# Mutating a nanobody against an archaeal thioredoxin family protein

A cysteine, the first of an adjacent pair, lies in a loop of this thioredoxin family protein from a Thermoplasmatales archaeon. The starting nanobody makes backbone hydrogen bonds to it and reaches out to aromatic side chains nearby. All structures and outcomes here are computational predictions, and none has been measured experimentally.

Target sequence: MKLCVVLNGGLQSCCSVYPPELVKEIVGDWTEGMWNLEVIDAKSEEWKADKLASPAIKYFGEYAYPFIYIDDILITIGHFPSSSKFIAFLLQDEIKGISKDEIEELASSYGFTIDNKTKD

Starting nanobody: QVQLQESGGGLVQAGGSLRLSCAASGHSIDRYAMGWFRQAPGKEREFVGAISSFLGDTSYADSVKDRFTISRDNAKNTVYLEMNNLKPEDTAVYYCAARLLFGGWGSESEAYNYWGQGTQVTVSS

Here is the predicted structure of the unmutated complex.
Amino acid sequence: MKLCVVLNGGLQSCCSVYPPELVKEIVGDWTEGMWNLEVIDAKSEEWKADKLASPAIKYFGEYAYPFIYIDDILITIGHFPSSSKFIAFLLQDEIKGISKDEIEELASSYGFTIDNKTKD
Amino acid sequence: QVQLQESGGGLVQAGGSLRLSCAASGHSIDRYAMGWFRQAPGKEREFVGAISSFLGDTSYADSVKDRFTISRDNAKNTVYLEMNNLKPEDTAVYYCAARLLFGGWGSESEAYNYWGQGTQVTVSS
């Protein structure tokens, strides 16, 4: 199984910035090396957003990162769970990705509309 | 969705200490980054500090650094602001806030989509 974390200038956790190599070390320790871990930094590497990540970036800009993929399925945007929740999520038998509807629901909670209108 | 309620405000002498609590209901706060903001009369709301859901790291405004501490207790669904060595300029209404997306900086108030009603802190000289 493959775990991919996509960052934008490292992991900015609201409070600190973690360089990609440190993120790889931390997540590697949490998963005990059980997964093929890839950490991509979109600011320093070429990375093309897929059909779910592209609208997330349009809605949220920098807040859309990090993106987390398991076997190329987008699992979360803009969030890195606690170690215990992250590990529990990774141990699930079936991988449930985030849907376009869930991304649009998140945009609504921030006051965006589907028309991508900004607040006056 | 998430409802936030601050408590623990009150009147305290300069140099004193006070602990604010922010109780959340509706959803678990364990995925949220949490922030504290304050607003004094006639001033704009200002950032006090934030705590992330990633490793529990924190950031603080320069004016409160080394005096204020944020902690969270996910089991109690509560965030705390411990304030020490209080000064008259700390007098304000203190607000707890939660954000679903934690990218960017904790000081960016537009990133917080849930806010509490506030609790008054008054520091007398």
């Amino acid at each position: 199984m493959k775990l991919c974390v996509v960052l934008n200038g490292g992991l900015q956790s609201c409070c600190s910035v973690y360089p990609p190599e440190l993120v790889k070390e931390i997540v590697g320790d949490w998963t005990e090396g059980m997964w093929n871990l890839e950490v991509i930094d979109a600011k320093s590497e070429e990375w093309k957003a897929d059909k779910l990540a592209s609208p997330a970036i349009k809605y949220f800009g920098e807040y859309a990162y990090p993106f987390i993929y398991i076997d190329d399925i987008l699992i979360t945007i803009g969030h890195f769970p606690s170690s215990s929740k992250f590990i529990a999520f990774l141990l699930q038998d079936e991988i449930k990705g985030i849907s376009k509807d869930e991304i649009e629901e998140l945009a609504s909670s921030y006051g965006f509309t589907i028309d991508n209108k900004t607040k006056d | 969705q998430v409802q936030l309620q601050e408590s623990g405000g009150g009147l305290v002498q300069a140099g004193g200490s006070l602990r604010l609590s922010c109780a959340a209901s509706g959803h678990s706060i364990d995925r949220y980054a949490m922030g504290w903001f304050r607003q004094a009369p006639g001033k704009e709301r200002e950032f006090v500090g934030a705590i992330s859901s990633f490793l529990g790291d924190t950031s603080y405004a320069d004016s409160v650094k080394d005096r204020f501490t944020i902690s969270r207790d996910n089991a109690k669904n509560t965030v705390y602001l411990e304030m020490n060595n209080l000064k008259p300029e700390d007098t304000a209404v203190y607000y707890c806030a939660a954000r679903l997306l934690f990218g960017g900086w904790g000081s960016e108030s537009e990133a917080y989509n849930y806010w509490g009603q506030g609790t008054q802190v008054t520091v007398s000289s």

Numbering is sequential along each chain, rather than by an antibody scheme. Mutated residues always belong to the binder. Each design is made from, and compared with, the best so far, called the working design.

## Ala50→Leu and Tyr112→Leu

Ala50→Leu in CDR2 with Tyr112→Leu in CDR3 ranks far worse than the starting nanobody. Ala50 only grazes target Cys14 and Cys15, as Tyr112 does target Tyr110, yet the mutant has no reliable binding pose. Light contact need not mean spare room: leucine may crowd the cysteines, or the tyrosine may help support CDR3.

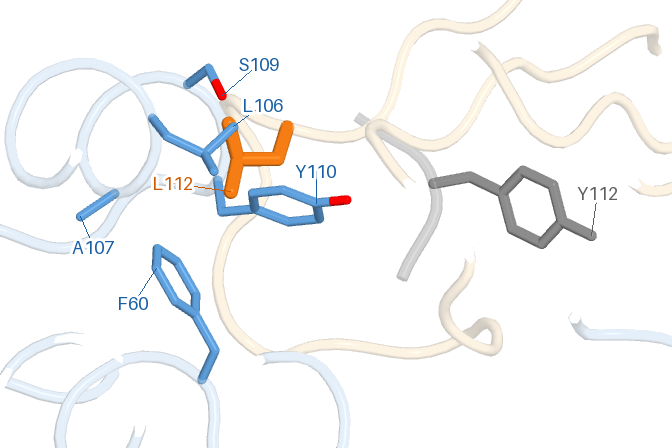
Tyr112→Leu is overlaid on the earlier pose near target Phe60, Leu106 and Tyr110, with the old side chain gray, the new one orange and target residues blue. These views use one predicted model apiece and draw its polar contacts as dashes; the text goes by what most predictions agree on, which may be fewer bonds.

## Arg99→Phe and Trp105→Gln

Combining Arg99→Phe and Trp105→Gln, both in CDR3, gives a much poorer predicted binder. Trp105 lies against target Gln12 and Val17, while Arg99 just brushes target Cys14, Tyr63 and Tyr110. The model cannot place the mutant with confidence. Losing the broad indole surface could be responsible, as could losing the arginine's charge.

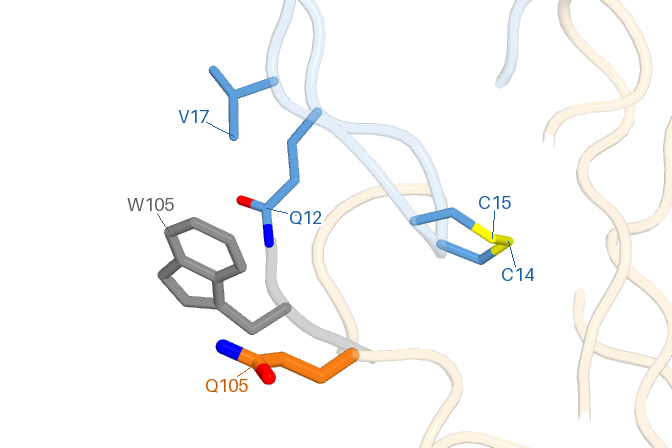
Trp105→Gln is shown with target Gln12, Cys14, Cys15 and Val17.

## Leu100→Ile and Gly103→Asn

The CDR3 mutations Leu100→Ile and Gly103→Asn are predicted to be harmless together, ranking about level with the working design. Ile100 keeps leucine's contact with target Leu106 but loses the packing and backbone hydrogen bond to target Tyr110. Asn103 adds hydrogen bonds to the backbone of target Glu62 and Tyr65, where glycine made only glancing contact. Gains and losses may cancel, and the starting sequence stays.

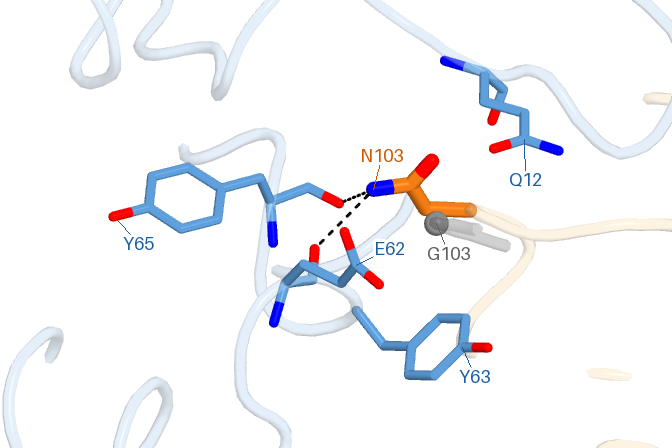
Gly103→Asn appears beside target Gln12, Glu62, Tyr63 and Tyr65.

## Tyr32→Phe and Ser52→Asp

Tyr32→Phe in CDR1 with Ser52→Asp in CDR2 comes out ahead in the prediction. Ser52 simply rests against target Ser13. Asp52 hydrogen-bonds to target Ser13 and Tyr18 and also touches target Cys15, its carboxylate being a natural acceptor for hydroxyl groups. Next door, binder Ser53 gains hydrogen bonds to the backbone of target Phe80 and Ser82.

Neither residue at position 32 has steady contact with the target, so the aspartate is the likelier contributor, although it is not tested alone. Both mutations enter the working design.

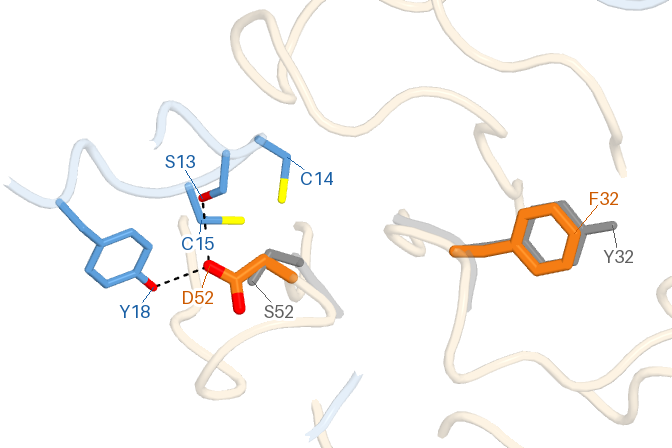
Ser52→Asp and Tyr32→Phe are shown with target Ser13, Cys14, Cys15 and Tyr18.

## Ala50→Phe and Leu101→Tyr

With Ala50→Phe and the CDR3 mutation Leu101→Tyr, the design falls far behind in the prediction. Leu101 occupies a largely hydrophobic patch formed by target Phe60, Gly78, Leu106 and Tyr110. No dependable pose emerges for the mutant. A tyrosine hydroxyl might lack a partner in that patch, but a ring at position 50 could equally obstruct the target cysteines.

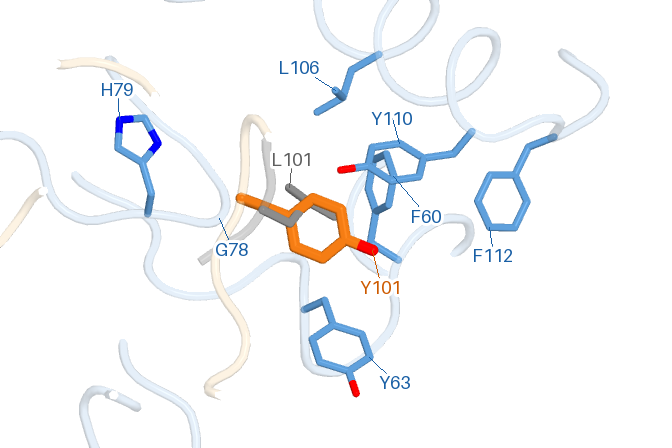
Leu101→Tyr is drawn among target Phe60, Tyr63, Gly78, Leu106 and Tyr110.

## Ala33→Lys and Leu55→Phe

Ala33→Lys in CDR1 and Leu55→Phe in CDR2 are predicted to be very harmful as a pair. Ala33 sits against target Cys14, and Leu55 against target Tyr18 and Ile26. The mutant's placement is too uncertain to read new contacts. A long, charged lysine plausibly fits badly in alanine's space, and a rigid ring may not follow the surface as leucine does.

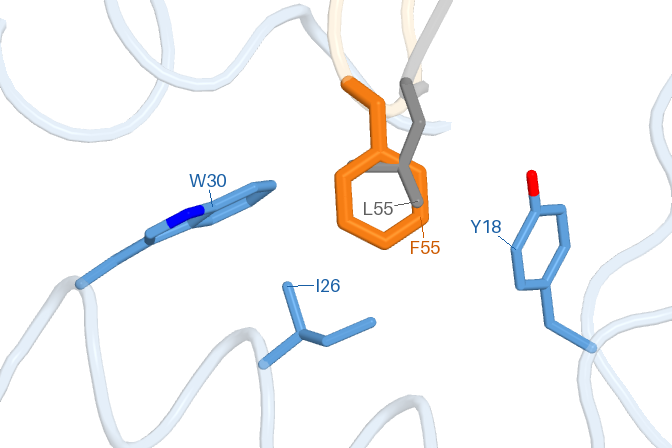
Leu55→Phe is shown near target Tyr18, Ile26 and Trp30.

## Asp52→Leu and Phe54→Ile

The design carrying Asp52→Leu and Phe54→Ile, both in CDR2, ranks much worse. Leucine cannot make the aspartate's side-chain hydrogen bonds to target Ser13 and Tyr18. Isoleucine offers less surface than Phe54, which spans target Leu11, Tyr18, Ile26, Trp30 and Phe80. Weakening polar and hydrophobic anchors together may explain why the model finds no convincing pose.

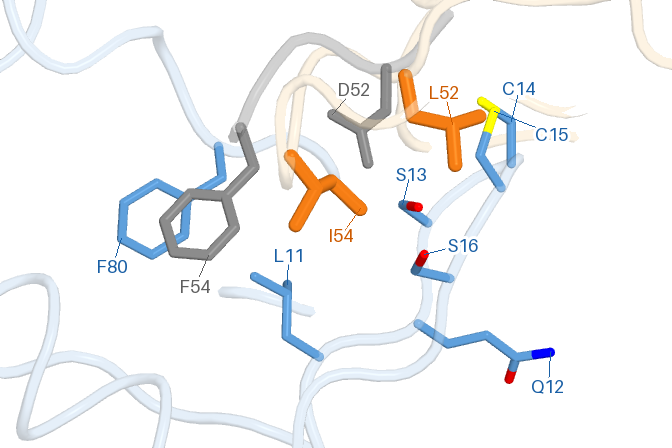
Phe54→Ile and Asp52→Leu are overlaid on the earlier pose near target Leu11, Ser13, Cys15 and Phe80.

## Ala50→Trp and Gly104→Ala

Pairing Ala50→Trp with Gly104→Ala in CDR3 yields a far poorer predicted binder. Gly104 skims target Gln12, Ser13, Cys14 and Tyr63, where even a methyl group might disturb the loop. The mutant has no trustworthy pose, as with leucine and phenylalanine at position 50. That pattern suggests little room beside the cysteines, though each case includes a second mutation.

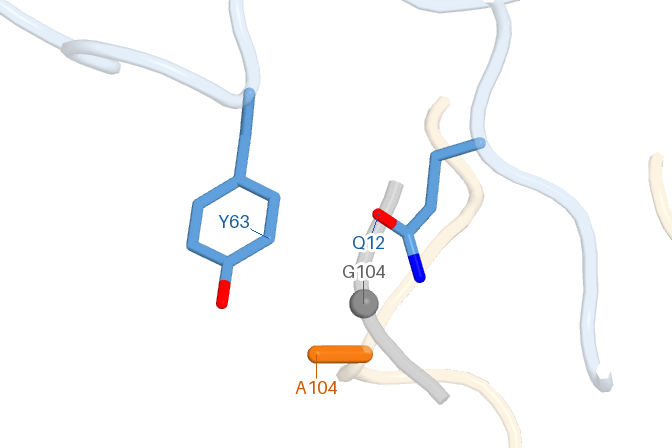
Gly104→Ala appears with target Gln12 and Tyr63.

## Ser53→Trp and Gly104→Thr

Ser53→Trp in CDR2 with Gly104→Thr comes out far behind in the prediction. Trp53 leans on target Phe80 but gives up the serine's hydrogen bonds to the backbone of target Phe80 and Ser82. Thr104 only brushes target Tyr63, and binder Phe102 and Gly106 both lose their backbone hydrogen bonds to target Cys14. A side chain at 104 may reshape the loop enough to break this pairing, for which new packing elsewhere does not appear to compensate.

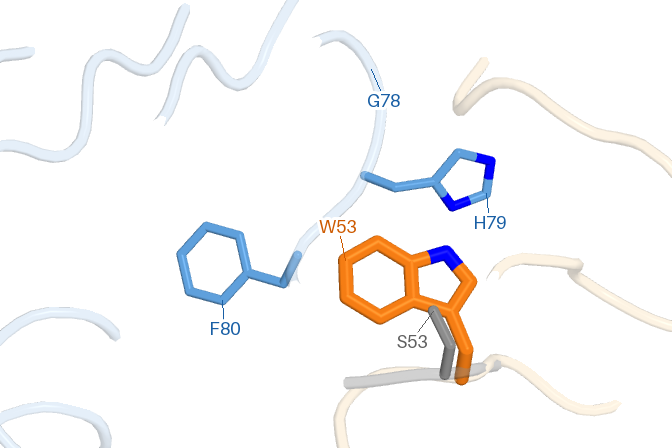
Ser53→Trp is shown beside target Gly78, His79 and Phe80.

## Leu101→Ile and Ala111→Val

Leu101→Ile and Ala111→Val, both in CDR3, rank worse than the working design. Ile101 gains contact with target Tyr63 and a backbone hydrogen bond to target Tyr110, but no longer reaches target Phe60. Val111 loses alanine's backbone hydrogen bond to target Tyr110, and in CDR2, binder Asp57 loses packing against target Ser16 and Tyr18. Both new side chains branch close to the backbone, which may make the loop fit less comfortably.

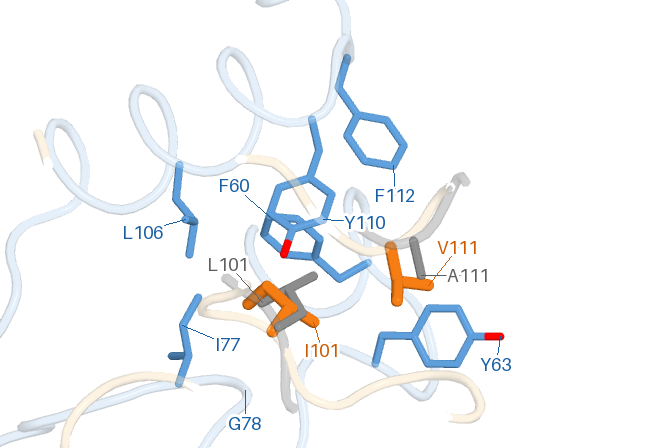
Leu101→Ile and Ala111→Val are drawn with target Phe60, Tyr63, Leu106 and Tyr110.

## Leu101→Phe and Phe102→Met

Leu101→Phe with its CDR3 neighbor Phe102→Met makes a far better predicted binder. Phe101 retains leucine's contacts, adds target Tyr63 and forms a backbone hydrogen bond to target Tyr110. Met102 preserves the backbone bonds to target Cys14 and Gly78 and the packing against target Leu11, Ser13, His79 and Phe80, while exchanging target Gln12 for Pro66.

Elsewhere, binder Arg31 and Glu108 gain hydrogen bonds to target His79 and Tyr63 respectively, while binder Ser53 loses its own. A ring suits the aromatic patch around 101, and flexible methionine may settle more easily than phenylalanine at 102. Both mutations are carried forward.

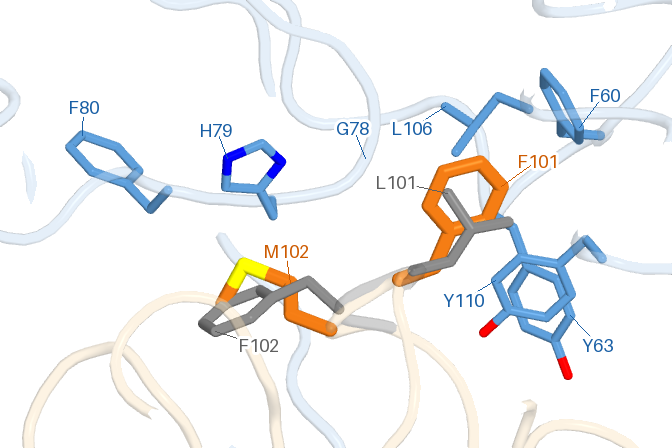
Phe102→Met and Leu101→Phe are shown among target Phe60, Tyr63, His79, Phe80 and Tyr110.

## Phe54→Val and Gly104→Ser

Together, Phe54→Val and Gly104→Ser are predicted to be strongly harmful. Valine is probably too short to bridge the hydrophobic patch from target Leu11 to Trp30, and serine again places a side chain in the stretch of CDR3 that passes target Cys14. The model settles on no reliable pose, and either mutation could be the cause.

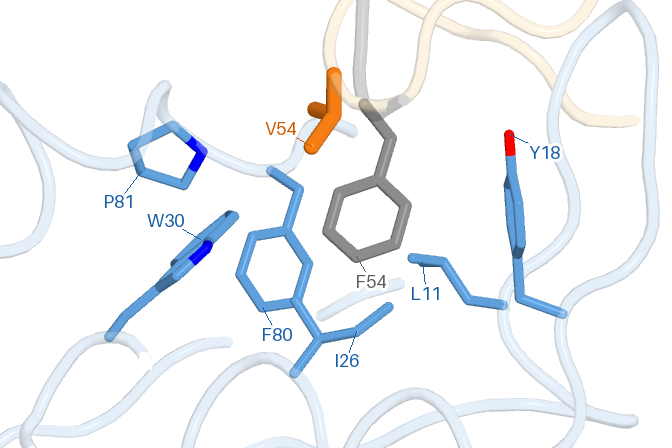
Phe54→Val is overlaid on the earlier pose with target Leu11, Tyr18, Ile26, Trp30 and Phe80.

## Phe54→Ile and Met102→Gln

The combination of Phe54→Ile and Met102→Gln ranks far worse. Ile54 still touches target Leu11, Tyr18 and Phe80 but falls short of Ile26 and Trp30. Gln102 keeps the backbone bonds and adds a hydrogen bond to the backbone of target Phe80, yet loses packing against target Leu11, Ser13 and Pro66. Binder Arg31 also loses its bond to target His79. The added polar interaction seems a poor exchange for hydrophobic contact at both positions.

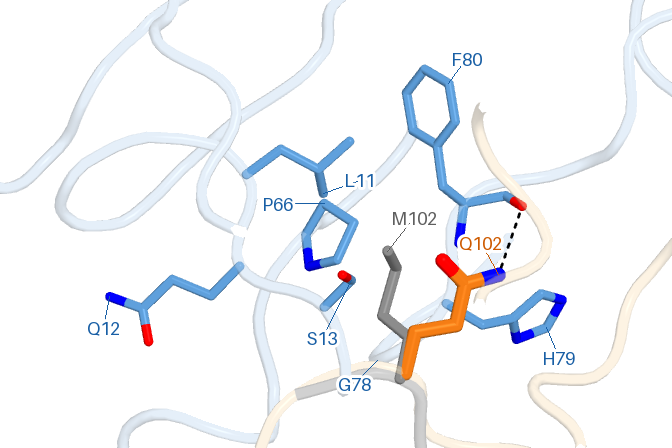
Met102→Gln appears with target Leu11, Ser13, Pro66, His79 and Phe80.

## Arg31→Pro and Phe101→Leu

Arg31→Pro in CDR1 with Phe101→Leu comes out about even in the prediction. Proline drops the hydrogen bond to target His79, although binder Asp30 now bonds to target Ser83. Leu101 keeps packing against target Phe60, Gly78 and Tyr110, but loses target Tyr63, Leu106 and the backbone bond to Tyr110.

Because restoring leucine costs so little, Met102 may account for much of the earlier gain, unless the proline is masking a loss. The working design is unchanged.

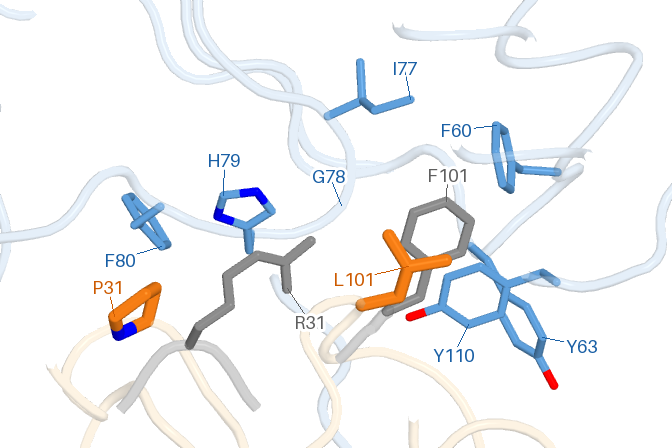
Phe101→Leu and Arg31→Pro are drawn with target Phe60, Tyr63, His79 and Tyr110.

## Ser53→Tyr and Phe54→Tyr

Ser53→Tyr and Phe54→Tyr in CDR2 produce a much poorer predicted binder. Ser53 by now only grazes target Phe80, whereas Phe54 remains set against the hydrophobic patch. The mutant cannot be positioned with confidence. A hydroxyl at 54 may be costly to bury, or a ring at 53 may crowd the interface, as the tryptophan there might also have done.

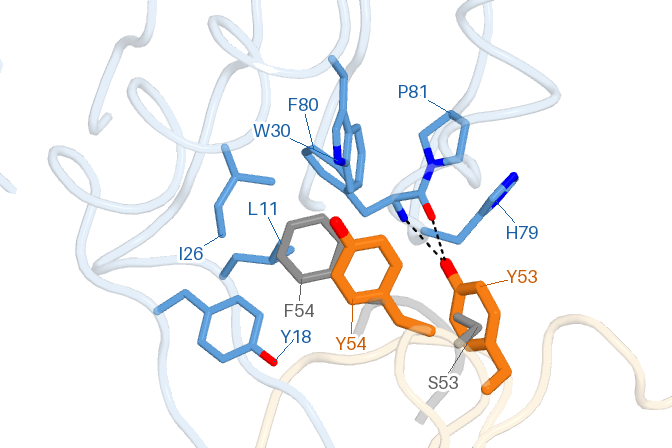
Phe54→Tyr and Ser53→Tyr are shown near target Leu11, Tyr18, Ile26, Trp30 and Phe80.

## What the target asks of a binder

The best design overall carries Tyr32→Phe, Ser52→Asp, Leu101→Phe and Phe102→Met. It ranks far better than the starting nanobody, with a predicted interface of moderate confidence.

Final nanobody: QVQLQESGGGLVQAGGSLRLSCAASGHSIDRFAMGWFRQAPGKEREFVGAIDSFLGDTSYADSVKDRFTISRDNAKNTVYLEMNNLKPEDTAVYYCAARLFMGGWGSESEAYNYWGQGTQVTVSS

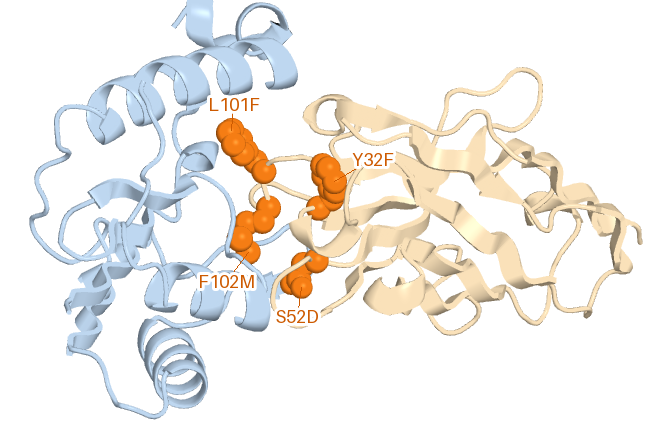
The final complex shows the target in pale blue and the binder in pale orange, with side chains that differ from the start as orange spheres.

The predictions favor a CDR3 that pairs backbone to backbone with target Cys14 and Gly78, using binder residues 102 and 106. Position 102 does best with flexible, hydrophobic methionine. Position 101 suits phenylalanine or leucine against target Phe60 and Tyr110, with Leu100 packing alongside. In CDR2, they favor phenylalanine at 54 to span the patch containing target Ile26 and Trp30, leucine at 55, and aspartates at 52 and 57 to meet the hydroxyl-rich stretch of target Ser13, Ser16 and Tyr18.

Since mutations come in pairs, the cautions are inferences. The predictions argue against bulk at binder positions 33, 50 and 53, any side chain at 104, and smaller or more polar replacements for Phe54. Near the target's cysteine loop, a small residue with little contact may be what allows the nanobody to fit.